Target, the putative RNase TTE0752: MKTPRPYLEHILQECEFLIERVKGISFEDFVKDPVLTRAFVRSLEIIGEAVKNLPKEFREKHSKVPWKEIAGMRDKLIHEYFGVNYRIIWETILKEIPELEKQVKEILQKEK

Starting binder, a nanobody numbered sequentially along its chain: QVQLVESGGGLVQAGDSLTLSCAASGRTSSIKIMGWFRQHPGKEREFVASIRWSSGSTYYADSVKGRFTISRDDVKNMVYLQMNSLKPEDTAVYYCAASRSGWLVDIETSFDYWGQGTQVTVSS

Predicted complex (target, then binder):
Amino acid sequence: MKTPRPYLEHILQECEFLIERVKGISFEDFVKDPVLTRAFVRSLEIIGEAVKNLPKEFREKHSKVPWKEIAGMRDKLIHEYFGVNYRIIWETILKEIPELEKQVKEILQKEK
Amino acid sequence: QVQLVESGGGLVQAGDSLTLSCAASGRTSSIKIMGWFRQHPGKEREFVASIRWSSGSTYYADSVKGRFTISRDDVKNMVYLQMNSLKPEDTAVYYCAASRSGWLVDIETSFDYWGQGTQVTVSS
């Protein structure tokens, strides 16, 4: 059984990156910059991969986090060869990543 | 627990318009996405449209884009599907669905709550 802390810390690092990098840019700035689109897609993949490595019992203990859907995003991104919907990625970063960051910080405090 | 009740289905002619409604009740504060799926006879359910509750951002299947519009009334906890330029291919049972997650806006398995469905039949 893998310990959760390293994976939670990876999730947090990626959340902090995404939150910082969306400051001061528009969706249009994001989609026209292939560095940003690649980096943001990769950060979401890393988050989903880390979630897949969390023990099942740990995920069940913290069931308010939508672990299944977060891992599902990684699977969707890996398999969408030409069809990545950047609007969905953008909205996920703006609307869901801040909540995930908060939830992971709270978990790390509780799980010392 | 969230309960979803659809209304507005019926029989219409090709080219007509129809509006479906979905009322949400119960512990609705946890809902992040509401949407519509449809099931053609003998087929799996397919995504039609969804709306992010917090921002009002909308998502559509390619087959309905430009013809269907999803909207919400967040005071009444209602979601609407305005269906214009209906085709016989739109004949299906339409299901209202809701998700507690904002991560997968168009994937059936991410939706936690489902209505019983309302039949829409479009005759030529």
């Amino acid at each position: 059984m893998k310990t959760p802390r390293p994976y939670l810390e990876h999730i947090l690092q990626e959340c902090e990156f995404l939150i910082e990098r969306v400051k001061g840019i528009s969706f249009e700035d994001f989609v026209k910059d292939p560095v940003l689109t690649r980096a943001f897609v990769r950060s979401l993949e890393i988050i989903g991969e880390a979630v897949k490595n969390l023990p099942k019992e740990f995920r069940e203990k913290h069931s308010k986090v939508p672990w299944k859907e977060i891992a599902g995003m990684r699977d969707k991104l890996i398999h969408e060869y030409f069809g990545v919907n950047y609007r969905i990625i953008w909205e996920t970063i703006l609307k869901e990543i801040p909540e995930l960051e908060k939830q992971v910080k709270e978990i790390l405090q509780k799980e010392k | 627990q969230v309960q979803l009740v659809e209304s507005g289905g019926g029989l219409v002619q090709a080219g007509d318009s129809l509006t479906l409604s979905c009322a949400a009740s119960g512990r609705t504060s946890s809902i992040k996405i509401m949407g519509w799926f449809r099931q053609h006879p003998g087929k799996e359910r397919e995504f039609v449209a969804s709306i992010r509750w917090s921002s009002g951002s909308t998502y559509y299947a390619d087959s309905v884009k430009g013809r269907f519009t999803i909207s919400r009334d967040d005071v009444k906890n209602m979601v609407y599907l305005q269906m214009n330029s209906l085709k016989p291919e739109d004949t299906a049972v339409y299901y209202c669905a809701a998700s507690r997650s904002g991560w997968l806006v168009d994937i059936e398995t991410s939706f936690d709550y489902w209505g019983q469905g309302t039949q829409v039949t479009v005759s030529s």

The site was mostly helical. Trp103, in the binder's CDR3, lay among the target's Leu44, Ile70, Met73, Ile97 and Leu100, a hydrophobic patch bordered by charged residues. All structures and binding changes here were computed, not observed.

## Variant 1

The mutations were I31T, Y59I and L104G. In the binder, Ile31 (CDR1) had no steady contact, Tyr59 (CDR2) rested on target Ile88, and Leu104 (CDR3) lay against target Glu69, Gly72 and Met73. The predicted hold on the target became far looser. No reliable pose emerged, so the cause was unclear, though isoleucine may have replaced the broad tyrosine ring poorly.

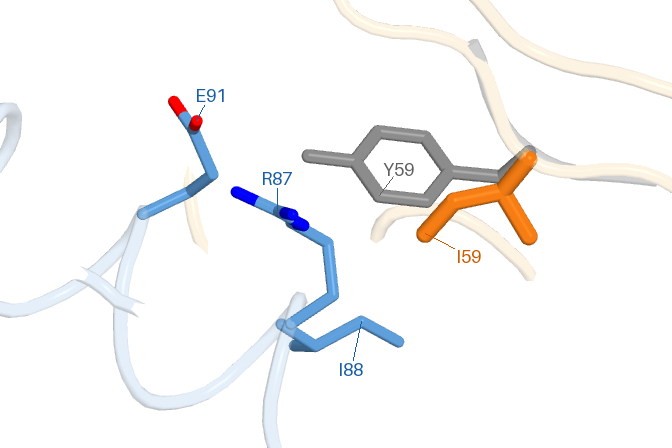
Y59I, with the old side chain gray, the new one orange, and target Arg87, Ile88 and Glu91 blue. In every panel, a dashed line is a polar contact in that particular model; only those that persist from model to model count as bonds in the text.

## Variant 2

S101F, D106Q and S110N all fell in CDR3. Ser101 had contacted target Glu69, Ser110 had grazed it, and Asp106 had formed a salt bridge with target Lys76. The variant was predicted to bind far less potently than the running best. Its placement was uncertain; crowding near Glu69 and the lost charge pair were both plausible causes.

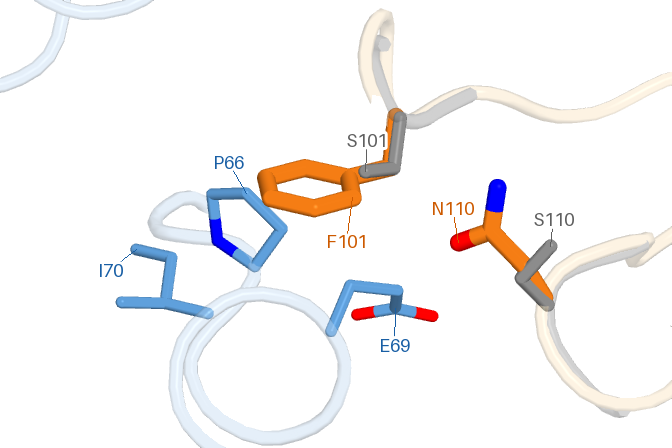
S101F and S110N beside target Pro66, Glu69 and Ile70.

## Variant 3

K32H replaced a CDR1 lysine paired with target Glu96 and Glu99, while S110G removed a slight contact with target Glu69. The computed binding verdict was much worse, with no dependable pose. Histidine, shorter and mostly neutral, probably could not sustain those salt bridges, and glycine may have loosened CDR3.

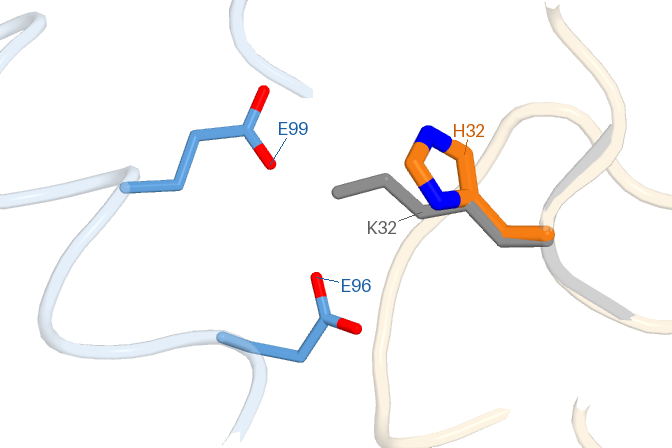
K32H beside target Glu96 and Glu99.

## Variant 4

L104G, I107N and T109I altered CDR3. Leu104 had touched target Glu69, Gly72 and Met73, Ile107 had no steady partner, and Thr109 had only brushed target Lys68. The modelled interaction was reinforced, and this variant became the running best.

Gly104 made no steady contact, but Asn107 hydrogen-bonded to the target's Gly72 backbone and leaned on its Lys76. Ile109 covered Gly72 and made a backbone hydrogen bond to Lys68. Glycine leaves a helix surface exposed, which may have let the loop settle closely there. Elsewhere, binder Tyr59 reached target Arg87, binder Asp106 packed on target Lys76 but neared the like-charged Glu80, and binder Lys32 lost its bridge to target Glu96. No single mutation could be credited.

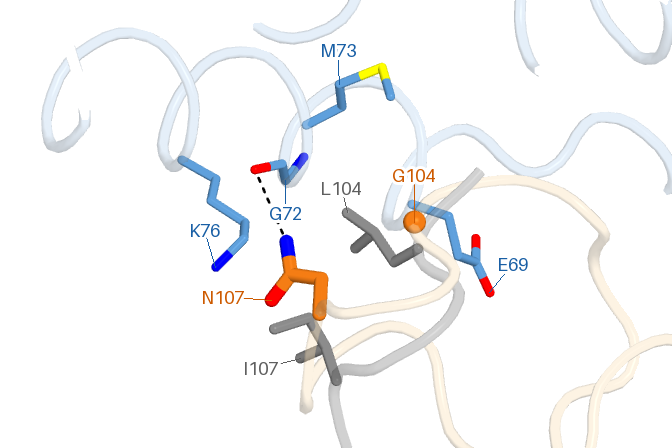
L104G and I107N beside target Glu69, Gly72, Met73 and Lys76.

## Variant 5

I109G and S110N changed neighboring binder residues: Ile109 had engaged target Lys68 and Gly72, and Ser110 now touched target Glu69. This variant was predicted to be a far worse binder than the running best, and could not be placed reliably. Glycine removed the side chain covering Gly72, a likely cost, although S110N had also featured in variant 2.

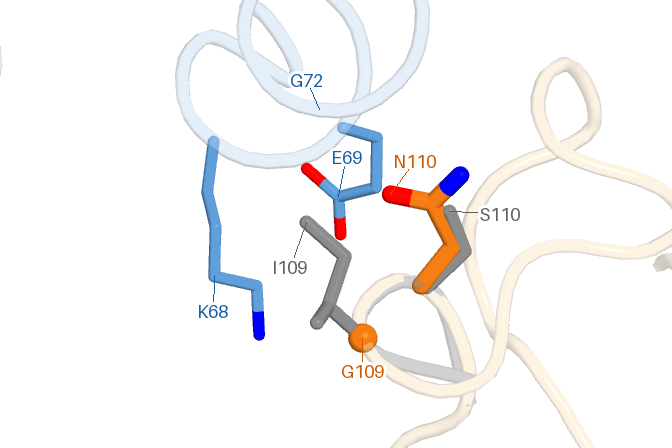
I109G and S110N beside target Lys68, Glu69 and Gly72.

## Variant 6

S101K, G102N and W103M rewrote a stretch of CDR3. Ser101 had touched target Glu69, Gly102 had skimmed target Glu96, and Trp103 had filled the hydrophobic patch, also reaching target Pro66, Glu69, Thr92 and Glu96. With these in place, the binder greatly underperformed the running best in the prediction. No clear pose remained. Flexible methionine probably could not fill the space of the large, rigid indole, though its effect was not isolated.

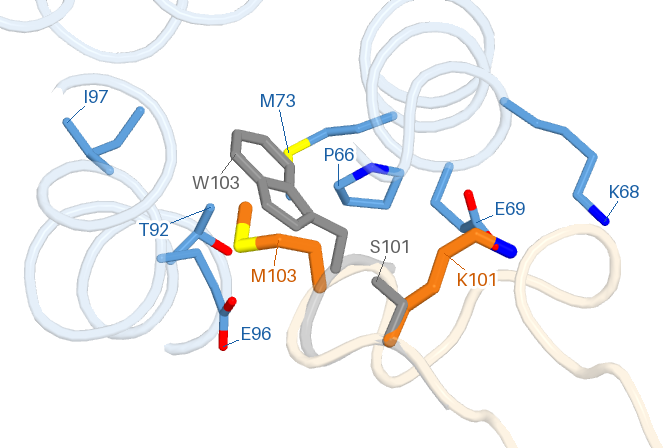
W103M and S101K among target Pro66, Lys68, Glu69, Met73, Thr92, Glu96 and Ile97.

## Variant 7

S55D and S57T lay in CDR2. In the running best, Ser55 hydrogen-bonded to target Lys95, while Ser57 only grazed Lys95 and Glu91. The predicted hold became tighter, and both mutations were carried forward.

Asp55 formed a salt bridge with Lys95, and Thr57 hydrogen-bonded to the same lysine. A carboxylate and a hydroxyl both suit an exposed ammonium group, which probably explained the gain. Binder Asp112 also paired with target Lys68, while binder Tyr59 left target Arg87.

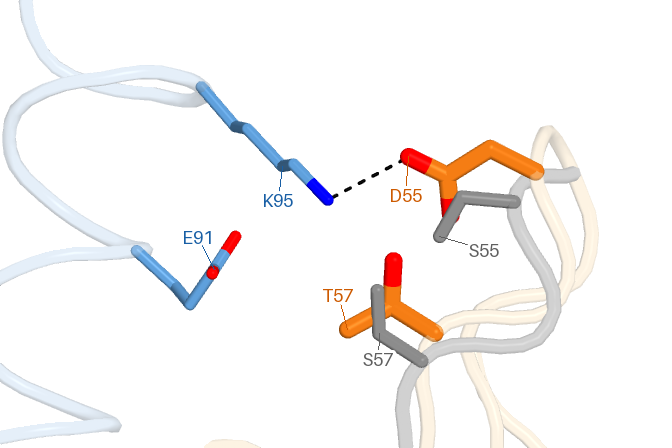
S57T and S55D beside target Glu91 and Lys95.

## Variant 8

R52T replaced a CDR2 arginine that bridged to target Glu96 while lying against the like-charged Lys95. N107D replaced the asparagine bonded to the target's Gly72 backbone. The variant was expected to bind far less potently, and its pose was unresolved. Threonine could not form the salt bridge, and aspartate cannot donate a hydrogen bond to a backbone carbonyl; either might have mattered.

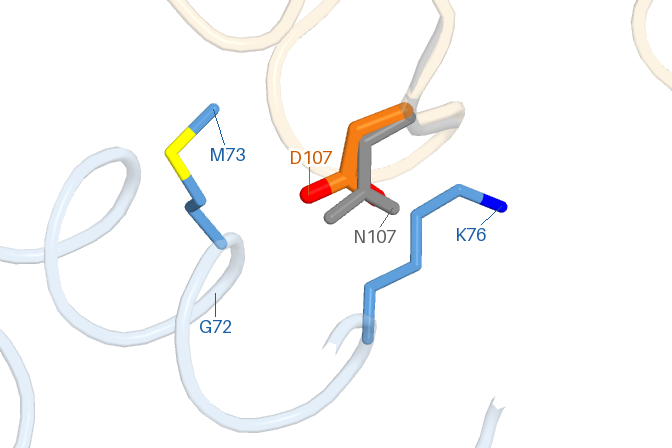
N107D beside target Gly72, Met73 and Lys76.

## Variant 9

D55Y and D106K removed two binder acids: Asp55 had paired with target Lys95, and Asp106 now rested on target Ile88. Predicted binding worsened sharply, leaving no trustworthy pose. Tyrosine gave up the charge pair, and lysine at 106 may have been repelled by the target's nearby Lys76.

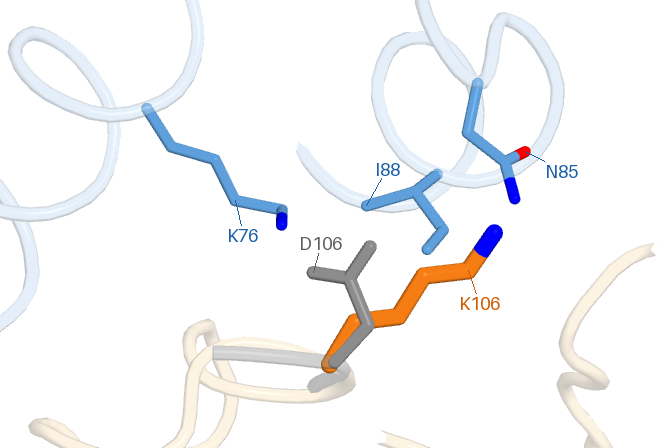
D106K beside target Lys76, Asn85 and Ile88.

## Variant 10

T57G, S101K and D106Y changed residues that had contacted target Lys95, Glu69 and Ile88, respectively. The modelled interaction was severely undermined, and the binder's position became uncertain. Glycine lacked the hydroxyl that had bonded to Lys95, and the two larger side chains may have crowded the interface, offsetting any attraction between binder Lys101 and target Glu69.

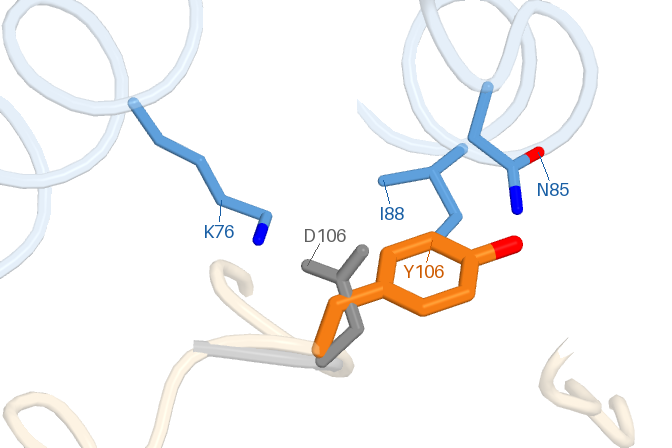
D106Y beside target Lys76, Asn85 and Ile88.

## Variant 11

S101L enlarged the serine against target Glu69, and G104L restored the original leucine where glycine now lightly touched target Met73. The variant was computed to be a much worse binder than the running best, without a settled pose. Leu104 had been accommodated at the start, so either it no longer fitted the remodelled loop or, more simply, position 101 had little room.

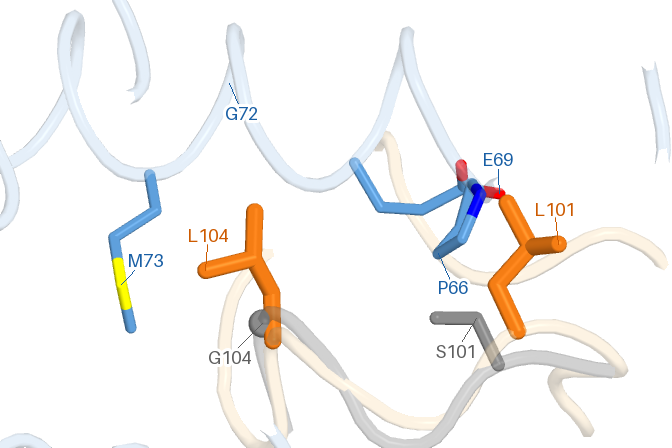
S101L and G104L beside target Pro66, Glu69, Gly72 and Met73.

## Variant 12

D55M and T57D replaced the binder residues that held target Lys95 by a salt bridge and a hydrogen bond. With both in place, the binder was predicted to fall far below the running best. No reliable pose was found. Moving the acid to 57 apparently did not compensate for its loss at 55, perhaps because it then lay near target Glu91.

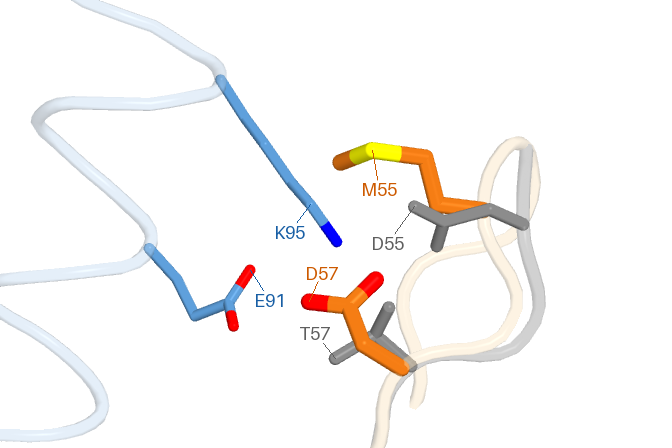
D55M and T57D beside target Glu91 and Lys95.

## Variant 13

The mutations were Y59N, V105A and N107T. Tyr59 had lain on target Ile88 and Glu91, Val105 on Ile88, and Asn107 against target Gly72 and Lys76. The predicted hold became far looser.

Asn59 still touched Ile88 and hydrogen-bonded to Glu91, but Ala105 scarcely reached Ile88, and Thr107 kept the Lys76 contact without the Gly72 bond. Binder Lys32 and Asp106 regained salt bridges to target Glu96 and Lys76. Thinner cover over Ile88 and the missing backbone bond probably outweighed these gains.

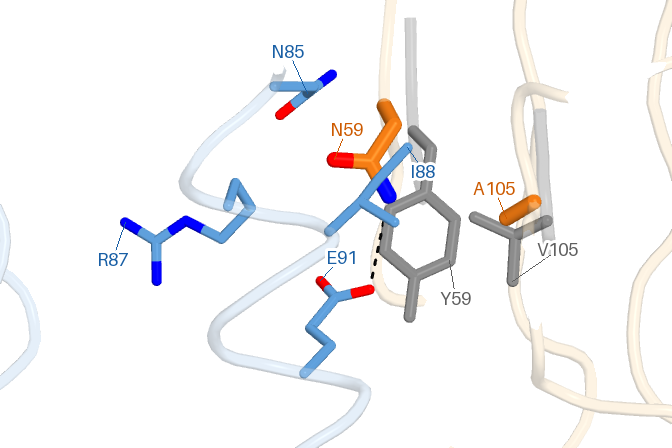
Y59N and V105A beside target Asn85, Arg87, Ile88 and Glu91.

## Variant 14

G104I and N107F put large hydrophobic residues where glycine had brushed target Met73 and asparagine had engaged target Gly72 and Lys76. The variant was expected to bind much less potently than the running best, and its pose was doubtful. Phenylalanine could not supply the side-chain hydrogen bond, and branched isoleucine may have disturbed the loop's shape.

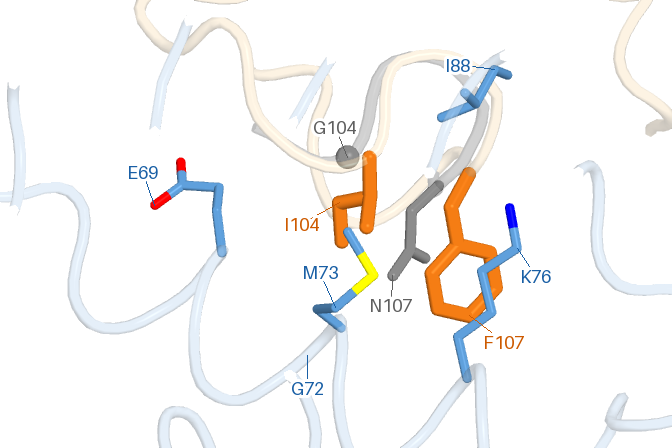
N107F and G104I beside target Glu69, Gly72, Met73, Lys76 and Ile88.

## Variant 15

R52S, Y59A and G102L came together. Arg52 had engaged target Lys95 and Glu96, Tyr59 had covered target Ile88 and Glu91, and Gly102 had barely reached Glu96. The computed binding verdict was much worse.

Leu102 packed against Lys95 and Glu96 and made backbone hydrogen bonds to target Thr92 and Glu96, and binder Lys32 again paired with Glu96. However, Ser52 had no salt bridge, and Ala59 touched only Ile88. Binder Ser101 and Ser110 left target Glu69, and binder Asp55 neared the like-charged target Glu91. The new contacts seemingly came at the expense of the wider fit.

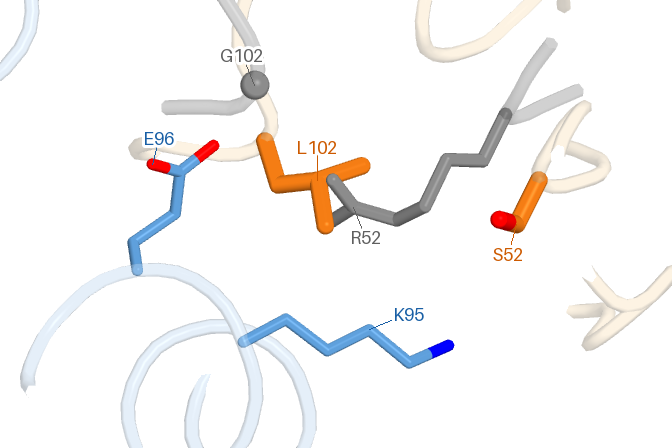
G102L and R52S beside target Lys95 and Glu96.

## Variant 16

G104D and N107D introduced acids where Gly104 had skimmed target Met73 and Asn107 had contacted target Gly72 and Lys76. The predicted interaction was greatly weakened, with no convincing pose. Asp104 may have been repelled by target Glu69, while Asp107, as in variant 8, probably could not replace the amide despite the nearby lysine.

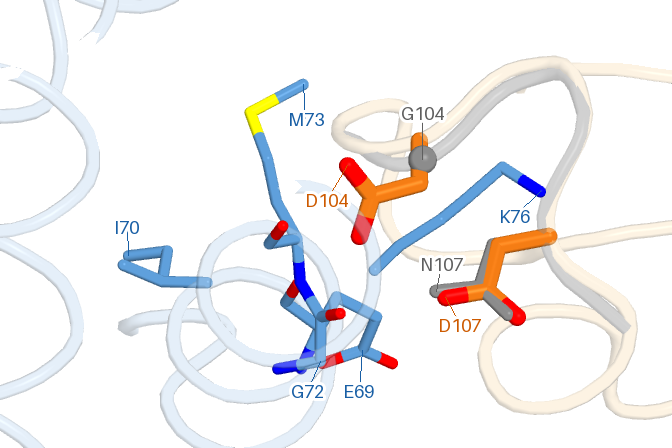
N107D and G104D beside target Glu69, Ile70, Gly72, Met73 and Lys76.

## What the predictions favored

The best design was variant 7, carrying S55D, S57T, L104G, I107N and T109I. It was predicted to bind far better than the starting nanobody, with moderate confidence in its interface.

Final sequence: QVQLVESGGGLVQAGDSLTLSCAASGRTSSIKIMGWFRQHPGKEREFVASIRWSDGTTYYADSVKGRFTISRDDVKNMVYLQMNSLKPEDTAVYYCAASRSGWGVDNEISFDYWGQGTQVTVSS

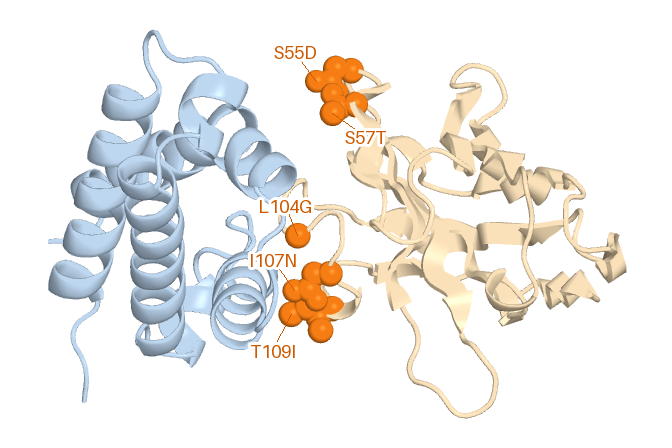
The final complex, with the target pale blue, the binder pale orange, and side chains that differ from the start as orange spheres.

Because mutations always came in groups, preferences at single positions remained inferences. The predictions favored a large aromatic residue, Trp103, in the target's hydrophobic patch, with small neighbors at binder positions 101, 102, 104 and 110. The binder's Asn107 amide and hydrophobic Ile109 suited the exposed helix at target Gly72, while its Tyr59 and Val105 covered target Ile88. Around the rim, the favored design matched charges: binder Asp55, aided by the Thr57 hydroxyl, met target Lys95, binder Arg52 met target Glu96, and binder Asp112 met target Lys68.

The predictions disfavored variants that shrank Trp103, thinned the cover over target Ile88, added bulk at binder positions 101 or 104, gave up the amide at 107, or removed the acids at 55 and 106.